Engineer: The target is a STAS/SEC14 domain-containing protein from Thalassomonas; the sequence may be one domain of it.

Target sequence: MTDNALDKNNGNNSGNKPGSYSIEHQDNILDTRVYGPLPPQVVEQYHRDMRSACESFQGKKWGALVTYYGGELITPDTEETLISIAKHRIQHGMVANATVILESKHTDLQQMQLKRIYQSCQLEFHVFTNTEIARNWLSQYLAQQ

Starting binder, our first template: MEPPPPYREDELVIFVFDARGELEALITSREGFEEESLEILRLWAERYGIEFVVVPSSLEEGRRAAERVRERLRRRR

Folding the sequences together gives this model.
Amino acid sequence: MTDNALDKNNGNNSGNKPGSYSIEHQDNILDTRVYGPLPPQVVEQYHRDMRSACESFQGKKWGALVTYYGGELITPDTEETLISIAKHRIQHGMVANATVILESKHTDLQQMQLKRIYQSCQLEFHVFTNTEIARNWLSQYLAQQ
Amino acid sequence: MEPPPPYREDELVIFVFDARGELEALITSREGFEEESLEILRLWAERYGIEFVVVPSSLEEGRRAAERVRERLRRRR
Repeated sequence: MTDNALDKNNGNNSGNKPGSYSIEHQDNILDTRVYGPLPPQVVEQYHRDMRSACESFQGKKWGALVTYYGGELITPDTEETLISIAKHRIQHGMVANATVILESKHTDLQQMQLKRIYQSCQLEFHVFTNTEIARNWLSQYLAQQ
Repeated sequence: MEPPPPYREDELVIFVFDARGELEALITSREGFEEESLEILRLWAERYGIEFVVVPSSLEEGRRAAERVRERLRRRR
């Protein structure tokens, strides 16, 4: 047991309020959390941070663990943008996406939309009911790559 | 997908079908369904060929609506 295994992100998780996000590297998993709809200025920063994070893997294989809190439906135009983003991530080594949707009124529709996006890219994609199950699946999948 | 809840006469039920005619989602309006969300569904229908049907919350009306959607999608083929 090492003290470095303890995560100190809980020191100010009050920063996880609506309109925010977090991005954490954990070995070959990119752990992303999105809290509610992001305002436009935050969306721009989110995209920049995500691009940098994806490129930091330098083409090595990695997987995305994405948790949405209070997700929303998005337009077809935004969906097309997300497809382009997904293709860029795949080109930079993303081999799987494990998604968790929490606190949403429209989980089924969000799943439908996300499946449409990732199936168009032929990405291994699954939705889970909690983050621990999603992380375990993703870790096992990546170990076989 | 979870089992659907029991319907009440004064609720709306929205059936959402993919472009192949398979039921993908069933939404009940327990607190009302926001107009913004309905507009996004209309945009999805136009762009991706999905179908959705809004009916009063009655199982019989829902079954009839689902059959009408499936019939329309079969004819497109």

Every structure and every gain or loss discussed here is computed by a prediction model; none of it is measured in an assay.

Engineer: The first variant is L26Q/E34F, with one edit in strand 2 and one in a loop. What happens?

Analyst: Predicted binding is essentially unchanged, so the template stays. Binder residue 26 only grazes the target's Asp108, as Leu or as Gln. Glu34 gives up a salt bridge with the target's Lys105, and Phe34 finds no lasting partner. However, the binder's Glu36 picks up a salt bridge with that same lysine, which may offset the loss.

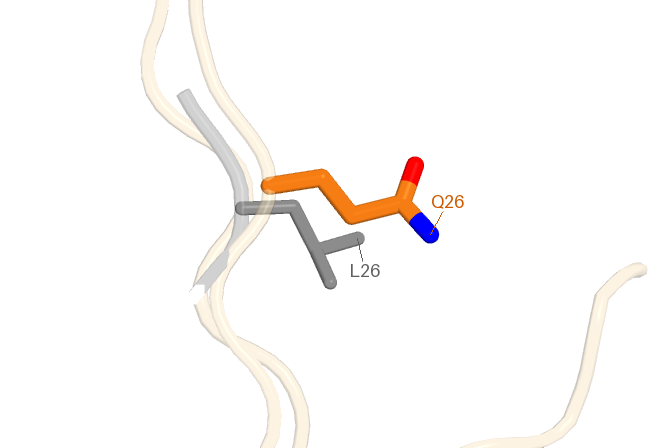
Close-up of L26Q, with the old side chain gray and the new one orange; target residues would be blue, but none is close enough to be drawn. Each close-up shows one of several predicted models, with close polar atoms joined by dashes; the text follows the consensus of the predictions, so the two can differ.

Engineer: Next is D10E/L23I/S37E: two loop positions and one at helix 1.

Analyst: A predicted gain, and this variant becomes the template. Ser37 has only light contact with the target's Leu73 and His106, whereas Glu37 lies against both and hydrogen-bonds to His106. Ile23 now reaches the target's Met112, which Leu23 did not. Residue 10 has no steady contact before or after. The binder also shifts, bringing its Val13 and Phe15 onto the target's Leu109 and Glu11 into a hydrogen bond with His106. With three edits and a new pose, the credit can't be divided.

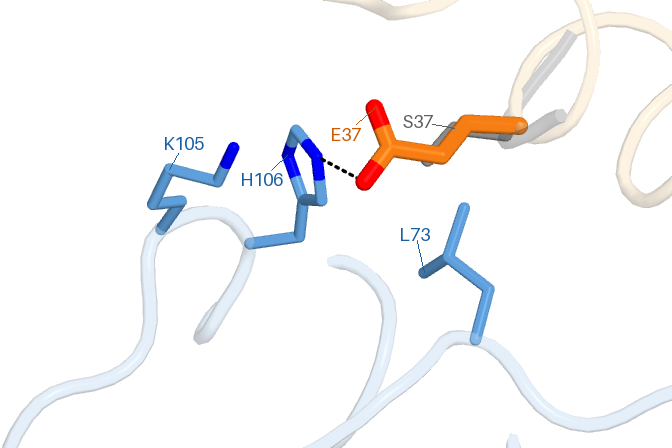
Close-up of S37E, with the target's Leu73, Lys105 and His106.

Engineer: On that new template, what does V13L do in strand 1?

Analyst: The modelled interaction gets much weaker, so the edit is dropped. Leu13 still packs against the target's Leu109, as Val13 does, but Glu11 loses its hydrogen bond to His106. Both side chains are nonpolar, so the likelier problem is size: the longer leucine may not fit as well.

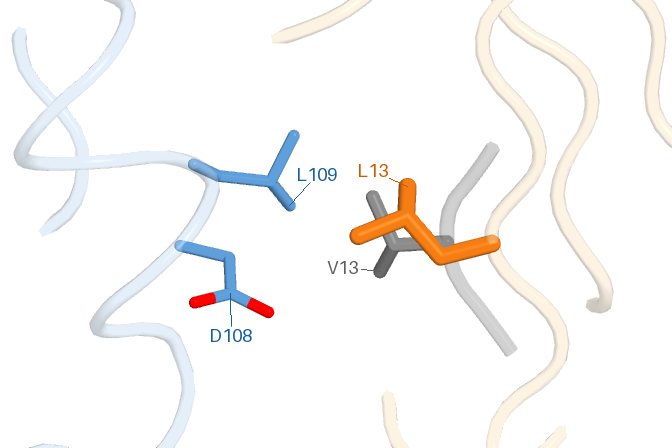
Close-up of V13L, with the target's Asp108 and Leu109.

Engineer: And E10N/F15P/E22R, which covers two loop positions and one in strand 1?

Analyst: Predicted affinity decreases, and the template holds. Phe15 rests on the target's Asp108, Leu109 and Met112; Pro15 touches none of them steadily. Asn10 gains a faint contact with Asp108, while Arg22 loses a faint one with Arg116. The pose shifts as well, and Glu11 loses its bond to His106. Losing the large aromatic at 15 is a plausible cause, though the edits aren't separated.

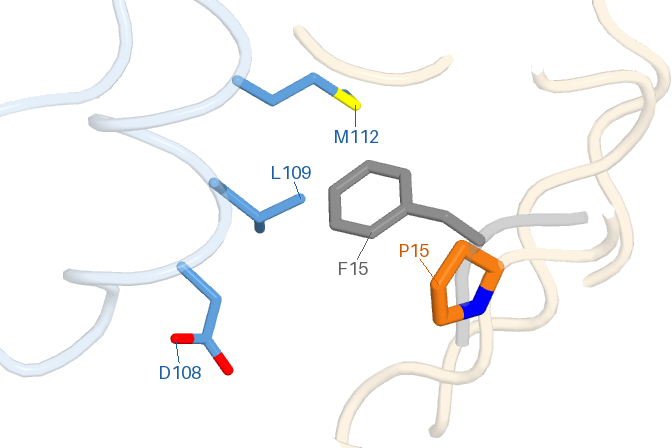
Close-up of F15P, with the target's Asp108, Leu109 and Met112.

Engineer: How about F15Y/F33A/L43M, in strand 1, a loop and helix 1?

Analyst: A large predicted loss. The model no longer settles on a reliable pose, so there are no new contacts to interpret. In the template, Phe15 covers Asp108, Leu109 and Met112 of the target, Phe33 covers His106 and Leu109, and Leu43 sits on Pro76. Cutting Phe33 back to alanine removes most of a nonpolar side chain, which may contribute, but no single edit can be blamed.

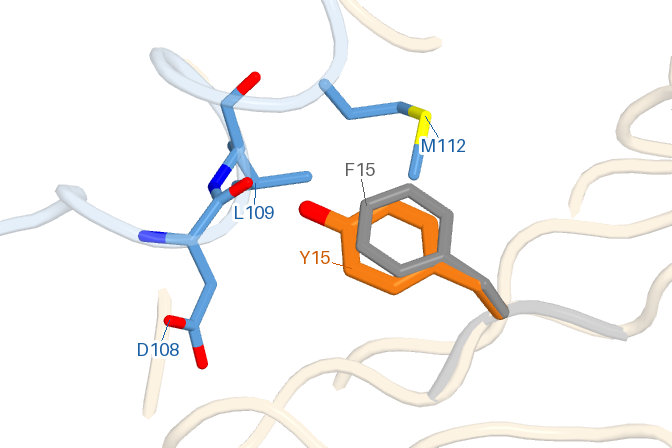
Close-up of F15Y, the variant laid onto the earlier design's pose, with the target's Asp108, Leu109 and Met112.

Engineer: Then a single edit in helix 1, R47V.

Analyst: Predicted binding is about the same, and the template is kept. Arg47 packs against the target's Pro76 and forms a salt bridge with Glu80. Val47 keeps the first contact and has no charge for the second. That salt bridge therefore seems to add little here.

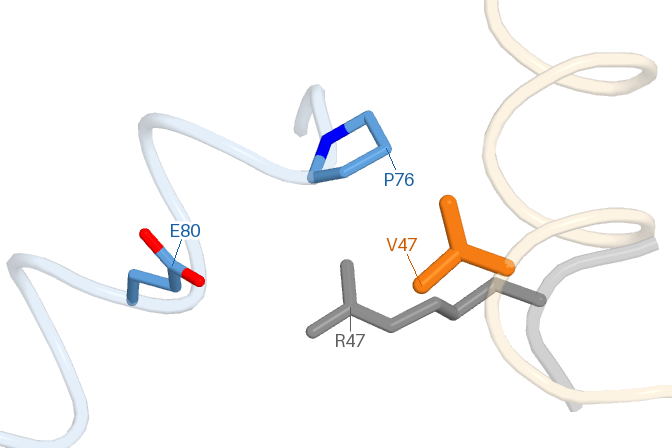
Close-up of R47V, with the target's Pro76 and Glu80.

Engineer: What about E37S/R47M, both in helix 1?

Analyst: This pair is predicted to impair binding severely, and it is not carried forward. Ser37 keeps only a light touch on the target's Leu73 and loses the contact and hydrogen bond to His106. Met47 still covers Pro76 but can't pair with Glu80. Since R47V alone is neutral, suspicion falls on the shorter, uncharged Ser37, though Met47 is never tested by itself.

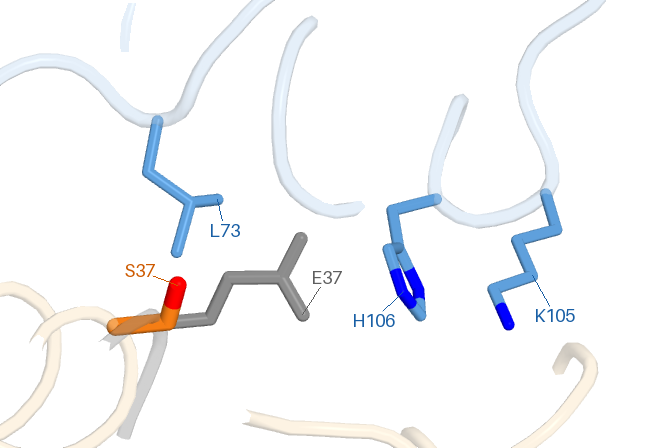
Close-up of E37S, with the target's Leu73, Lys105 and His106.

Engineer: I23L/I40L trades isoleucine for leucine twice, in a loop and in helix 1. Does that matter?

Analyst: Yes, the predicted loss is large, and the template stands. Leu40 keeps Ile40's contacts with the target's Leu73 and Thr75, but Leu23 loses Met112. The binder also shifts: Val13 and Phe15 leave Leu109, while Val16 and Ile27 move onto the target. The side chains are alike in size and polarity, so shape may be what counts, but the pair can't be untangled.

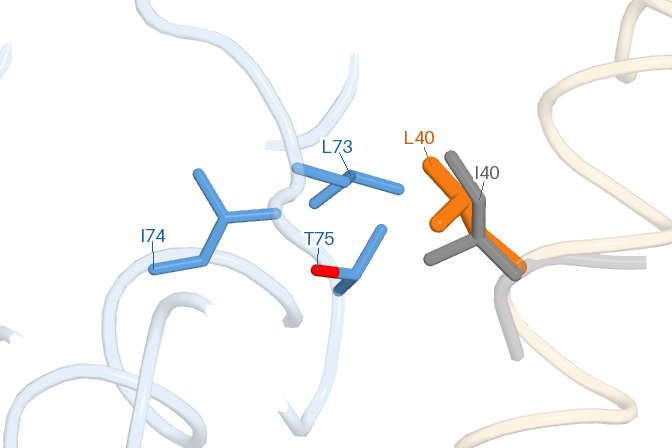
Close-up of I40L, with the target's Leu73, Ile74 and Thr75.

Engineer: Now E11D/E37K, in a loop and helix 1.

Analyst: A predicted loss, so neither edit is kept. Asp11 no longer hydrogen-bonds to the target's His106 and just brushes Lys105. Lys37 retains Glu37's contacts with Leu73 and His106, including the hydrogen bond. What changes at 37 is the charge, and a positive side chain is probably less welcome near the target's Lys105. The shorter Asp11 may share the blame.

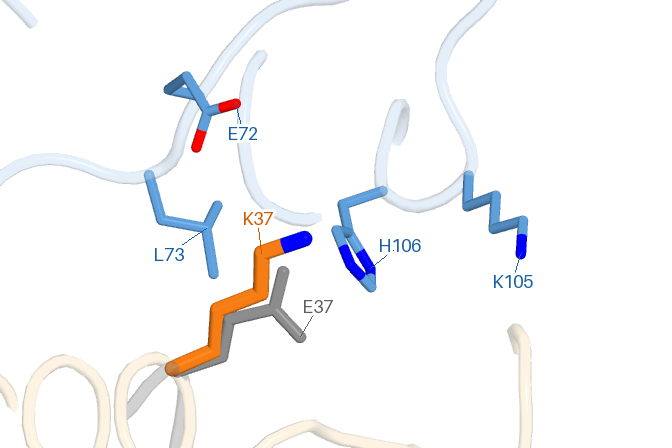
Close-up of E37K, with the target's Glu72, Leu73, Lys105 and His106.

Engineer: And F33I/R47K, in a loop and helix 1?

Analyst: The modelled interaction becomes far weaker, and the template remains. Ile33 still meets the target's His106 but not Leu109. Lys47 swaps Arg47's salt bridge with Glu80 for one with Glu79 and leaves Pro76. Glu11 also loses its bond to His106. A smaller, non-aromatic residue at 33 may be the costlier change, but the two edits were made together.

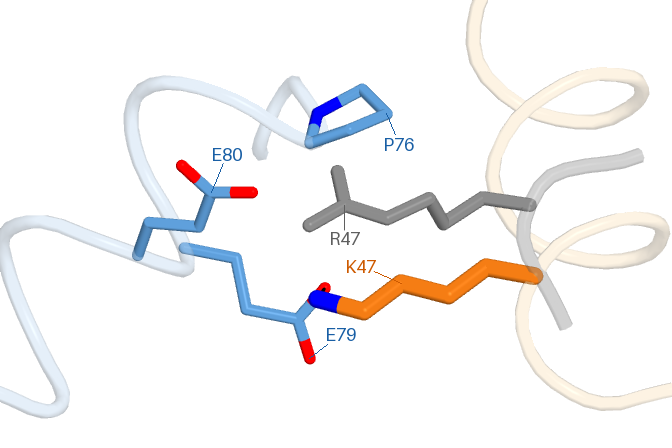
Close-up of R47K, with the target's Pro76, Glu79 and Glu80.

Engineer: Does G32S, a single loop edit, change anything?

Analyst: Predicted affinity drops sharply, and Gly32 stays. Gly32 merely skims the target's His106, and Ser32 has no steady contact at all. Nearby, Phe33 gains the target's Leu73 while Glu37 loses its packing against His106. So small a direct change doesn't account for the size of the loss; perhaps this loop needs glycine's flexibility.

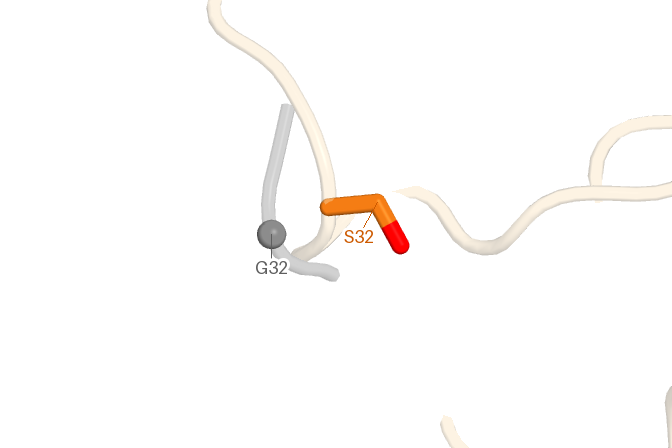
Close-up of G32S; no target residue is close enough to be drawn.

Engineer: E11G/V13S trims a loop residue and a strand 1 residue. The result?

Analyst: Predicted binding is reduced, and the edits are set aside. Gly11 loses the hydrogen bond to the target's His106 and only lightly meets Asp108. Ser13 still packs on Leu109, but it is smaller and more polar than Val13, which probably suits that nonpolar neighbour less. The two effects aren't separated.

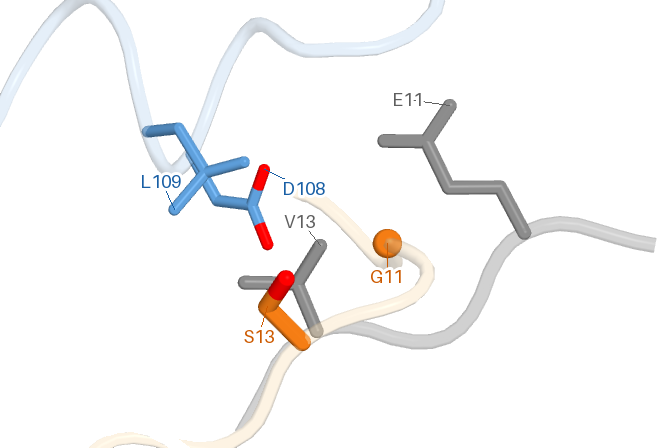
Close-up of E11G/V13S, the old binder laid onto the new pose, with the target's Asp108 and Leu109.

Engineer: What about L73F, in the binder's helix 2? This is the binder's own Leu73, not the target's.

Analyst: The edit is predicted to impair binding, so the template is unchanged. Neither Leu73 nor Phe73 has steady contact with the target, and no other contact changes. The interface offers no explanation.

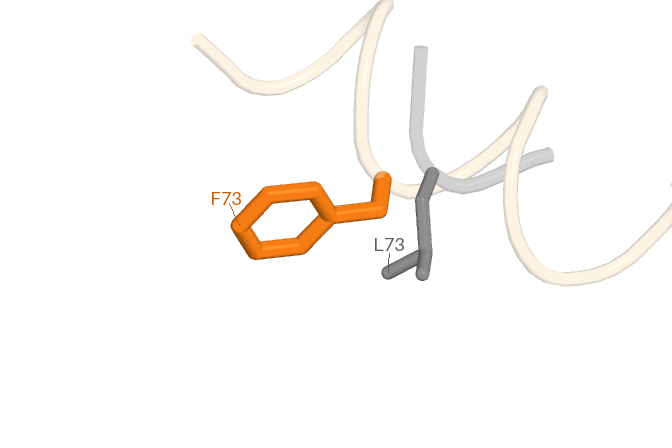
Close-up of L73F; no target residue is close enough to be drawn.

Engineer: Next, E11M/L41S, in a loop and helix 1.

Analyst: No real change in predicted binding, and the template is retained. Met11 gives up the hydrogen bond to the target's His106 but packs on it and on Lys105. Ser41 keeps only light contact with Leu73 and Leu109, where Leu41 packs on both. Elsewhere, the binder's Trp44 gains Leu109 as Val13 and Phe33 lose it. These gains and losses may cancel out.

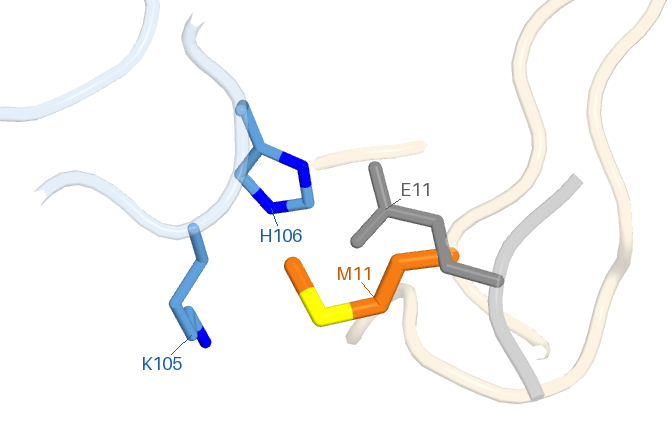
Close-up of E11M, with the target's Lys105 and His106.

Engineer: F15R puts a positive charge in strand 1. How does it fare alone?

Analyst: Badly: a large predicted loss, and Phe15 stays. Arg15 keeps Asp108 but loses the target's Leu109 and Met112. The pose shifts, and Glu11's hydrogen bond to His106 goes too. A charged side chain is likely a poor match for those two nonpolar residues.

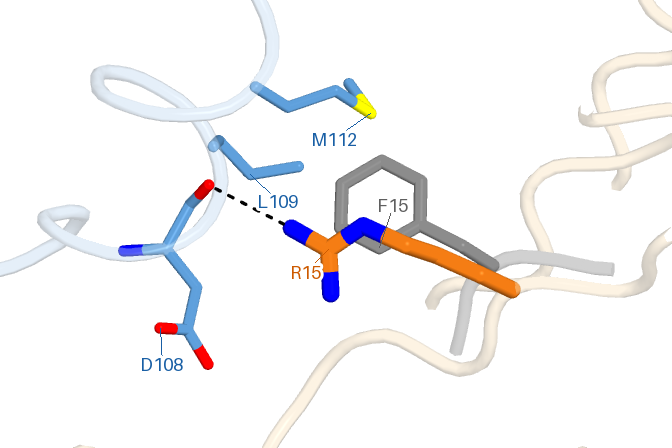
Close-up of F15R, with the target's Asp108, Leu109 and Met112.

Engineer: Then L43E/A66L, one edit in helix 1 and one in helix 2.

Analyst: Predicted binding is improved, and this variant becomes the template. Glu43 still packs against the target's Pro76, as Leu43 does. Residue 66 has no steady target contact in either form. Trp44 gains Pro76, while Tyr48 loses a hydrogen bond to Glu79. The contacts don't clearly explain the gain, and neither edit can claim it alone.

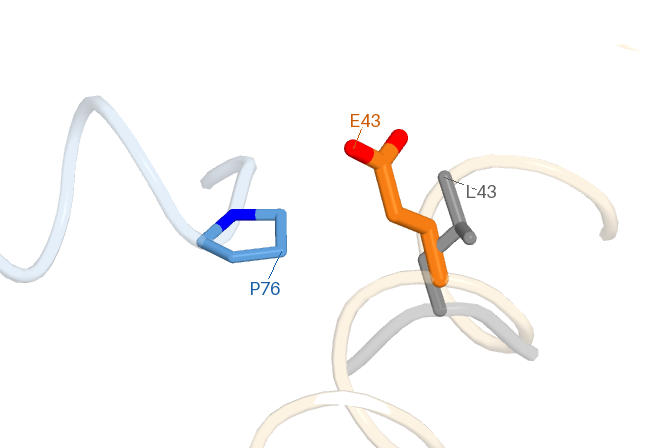
Close-up of L43E, with the target's Pro76.

Engineer: With Glu43 and Leu66 in place, what does F15L/R47A do?

Analyst: Predicted affinity decreases, and the new template holds. Leu15 keeps the target's Met112 but loses Asp108 and Leu109. Ala47 still packs on Pro76 without Arg47's salt bridges to Asp77 and Glu80. Leucine is nonpolar too, so the smaller, non-aromatic side chain at 15 may be what hurts, though R47A could contribute.

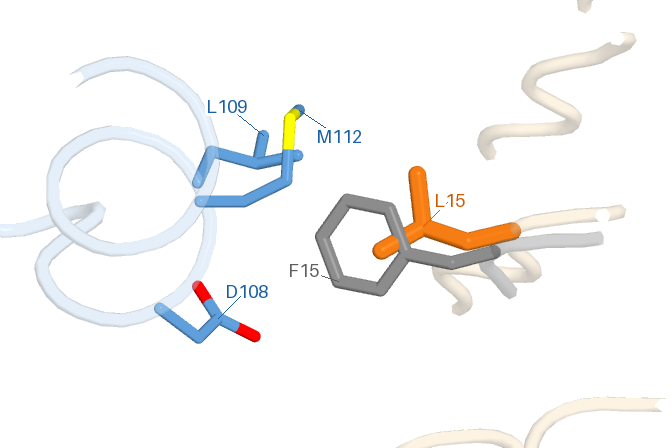
Close-up of F15L, with the target's Asp108, Leu109 and Met112.

Engineer: And Y48G, in helix 1?

Analyst: A predicted gain, and it is carried forward. Tyr48 packs on the target's Glu79 and Arg116; Gly48 barely reaches Arg116. Trp44's backbone gains a hydrogen bond to Arg116, but its side chain loses Pro76 and a hydrogen bond to Glu79. More contact is lost than won, so the contacts don't explain the improvement. Perhaps the bulky tyrosine was a poor fit.

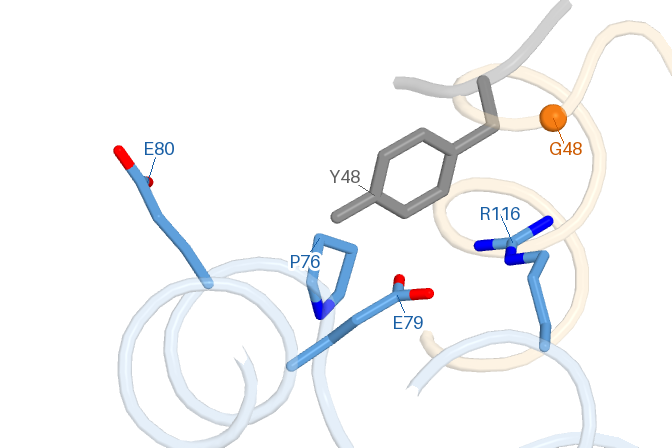
Close-up of Y48G, with the target's Pro76, Glu79, Glu80 and Arg116.

Engineer: That completes the list. Which design stands, and how does it compare with the start?

Analyst: The Y48G variant is the best overall, with a large predicted gain over the starting binder. It carries D10E, L23I, S37E, L43E, A66L and Y48G.

Final binder: MEPPPPYREEELVIFVFDARGEIEALITSREGFEEEELEILREWAERGGIEFVVVPSSLEEGRRALERVRERLRRRR

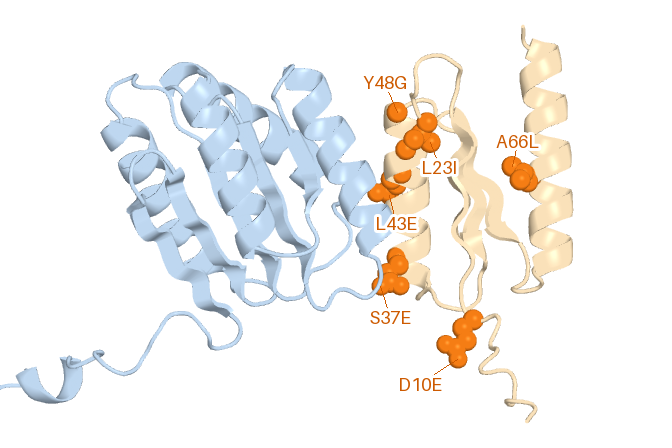
The whole final complex, target pale blue and binder pale orange, with side chains that differ from the start as orange spheres.

Engineer: So what does this target want from a binder?

Analyst: The predictions favor a nonpolar patch over the target's Leu109 and Met112. Phe15 is central: arginine there is costly on its own, and proline, tyrosine and leucine all appear in losing combinations. Val13 suits Leu109, and leucine in its place brings a large loss. Ile23 and Phe33 also look worth keeping, though their replacements were only tested alongside other edits.

Around the target's Leu73, Lys105 and His106, the predictions favor Glu37, which is long enough to reach and negatively charged beside a lysine. It arrives in a winning combination, and serine and lysine there both belong to losing ones. Glu11's bond to His106 seems replaceable, since E11M/L41S is neutral.

Near the target's Pro76, position 47 can lose its charge, as R47V shows. Glu43 and Gly48 are favored, but for reasons the contacts leave unclear.

What to avoid is a charge at 15, extra bulk at 13, and any casual change to Gly32 or the binder's own Leu73. Those last two barely meet the target, if at all, yet editing either is predicted to weaken binding.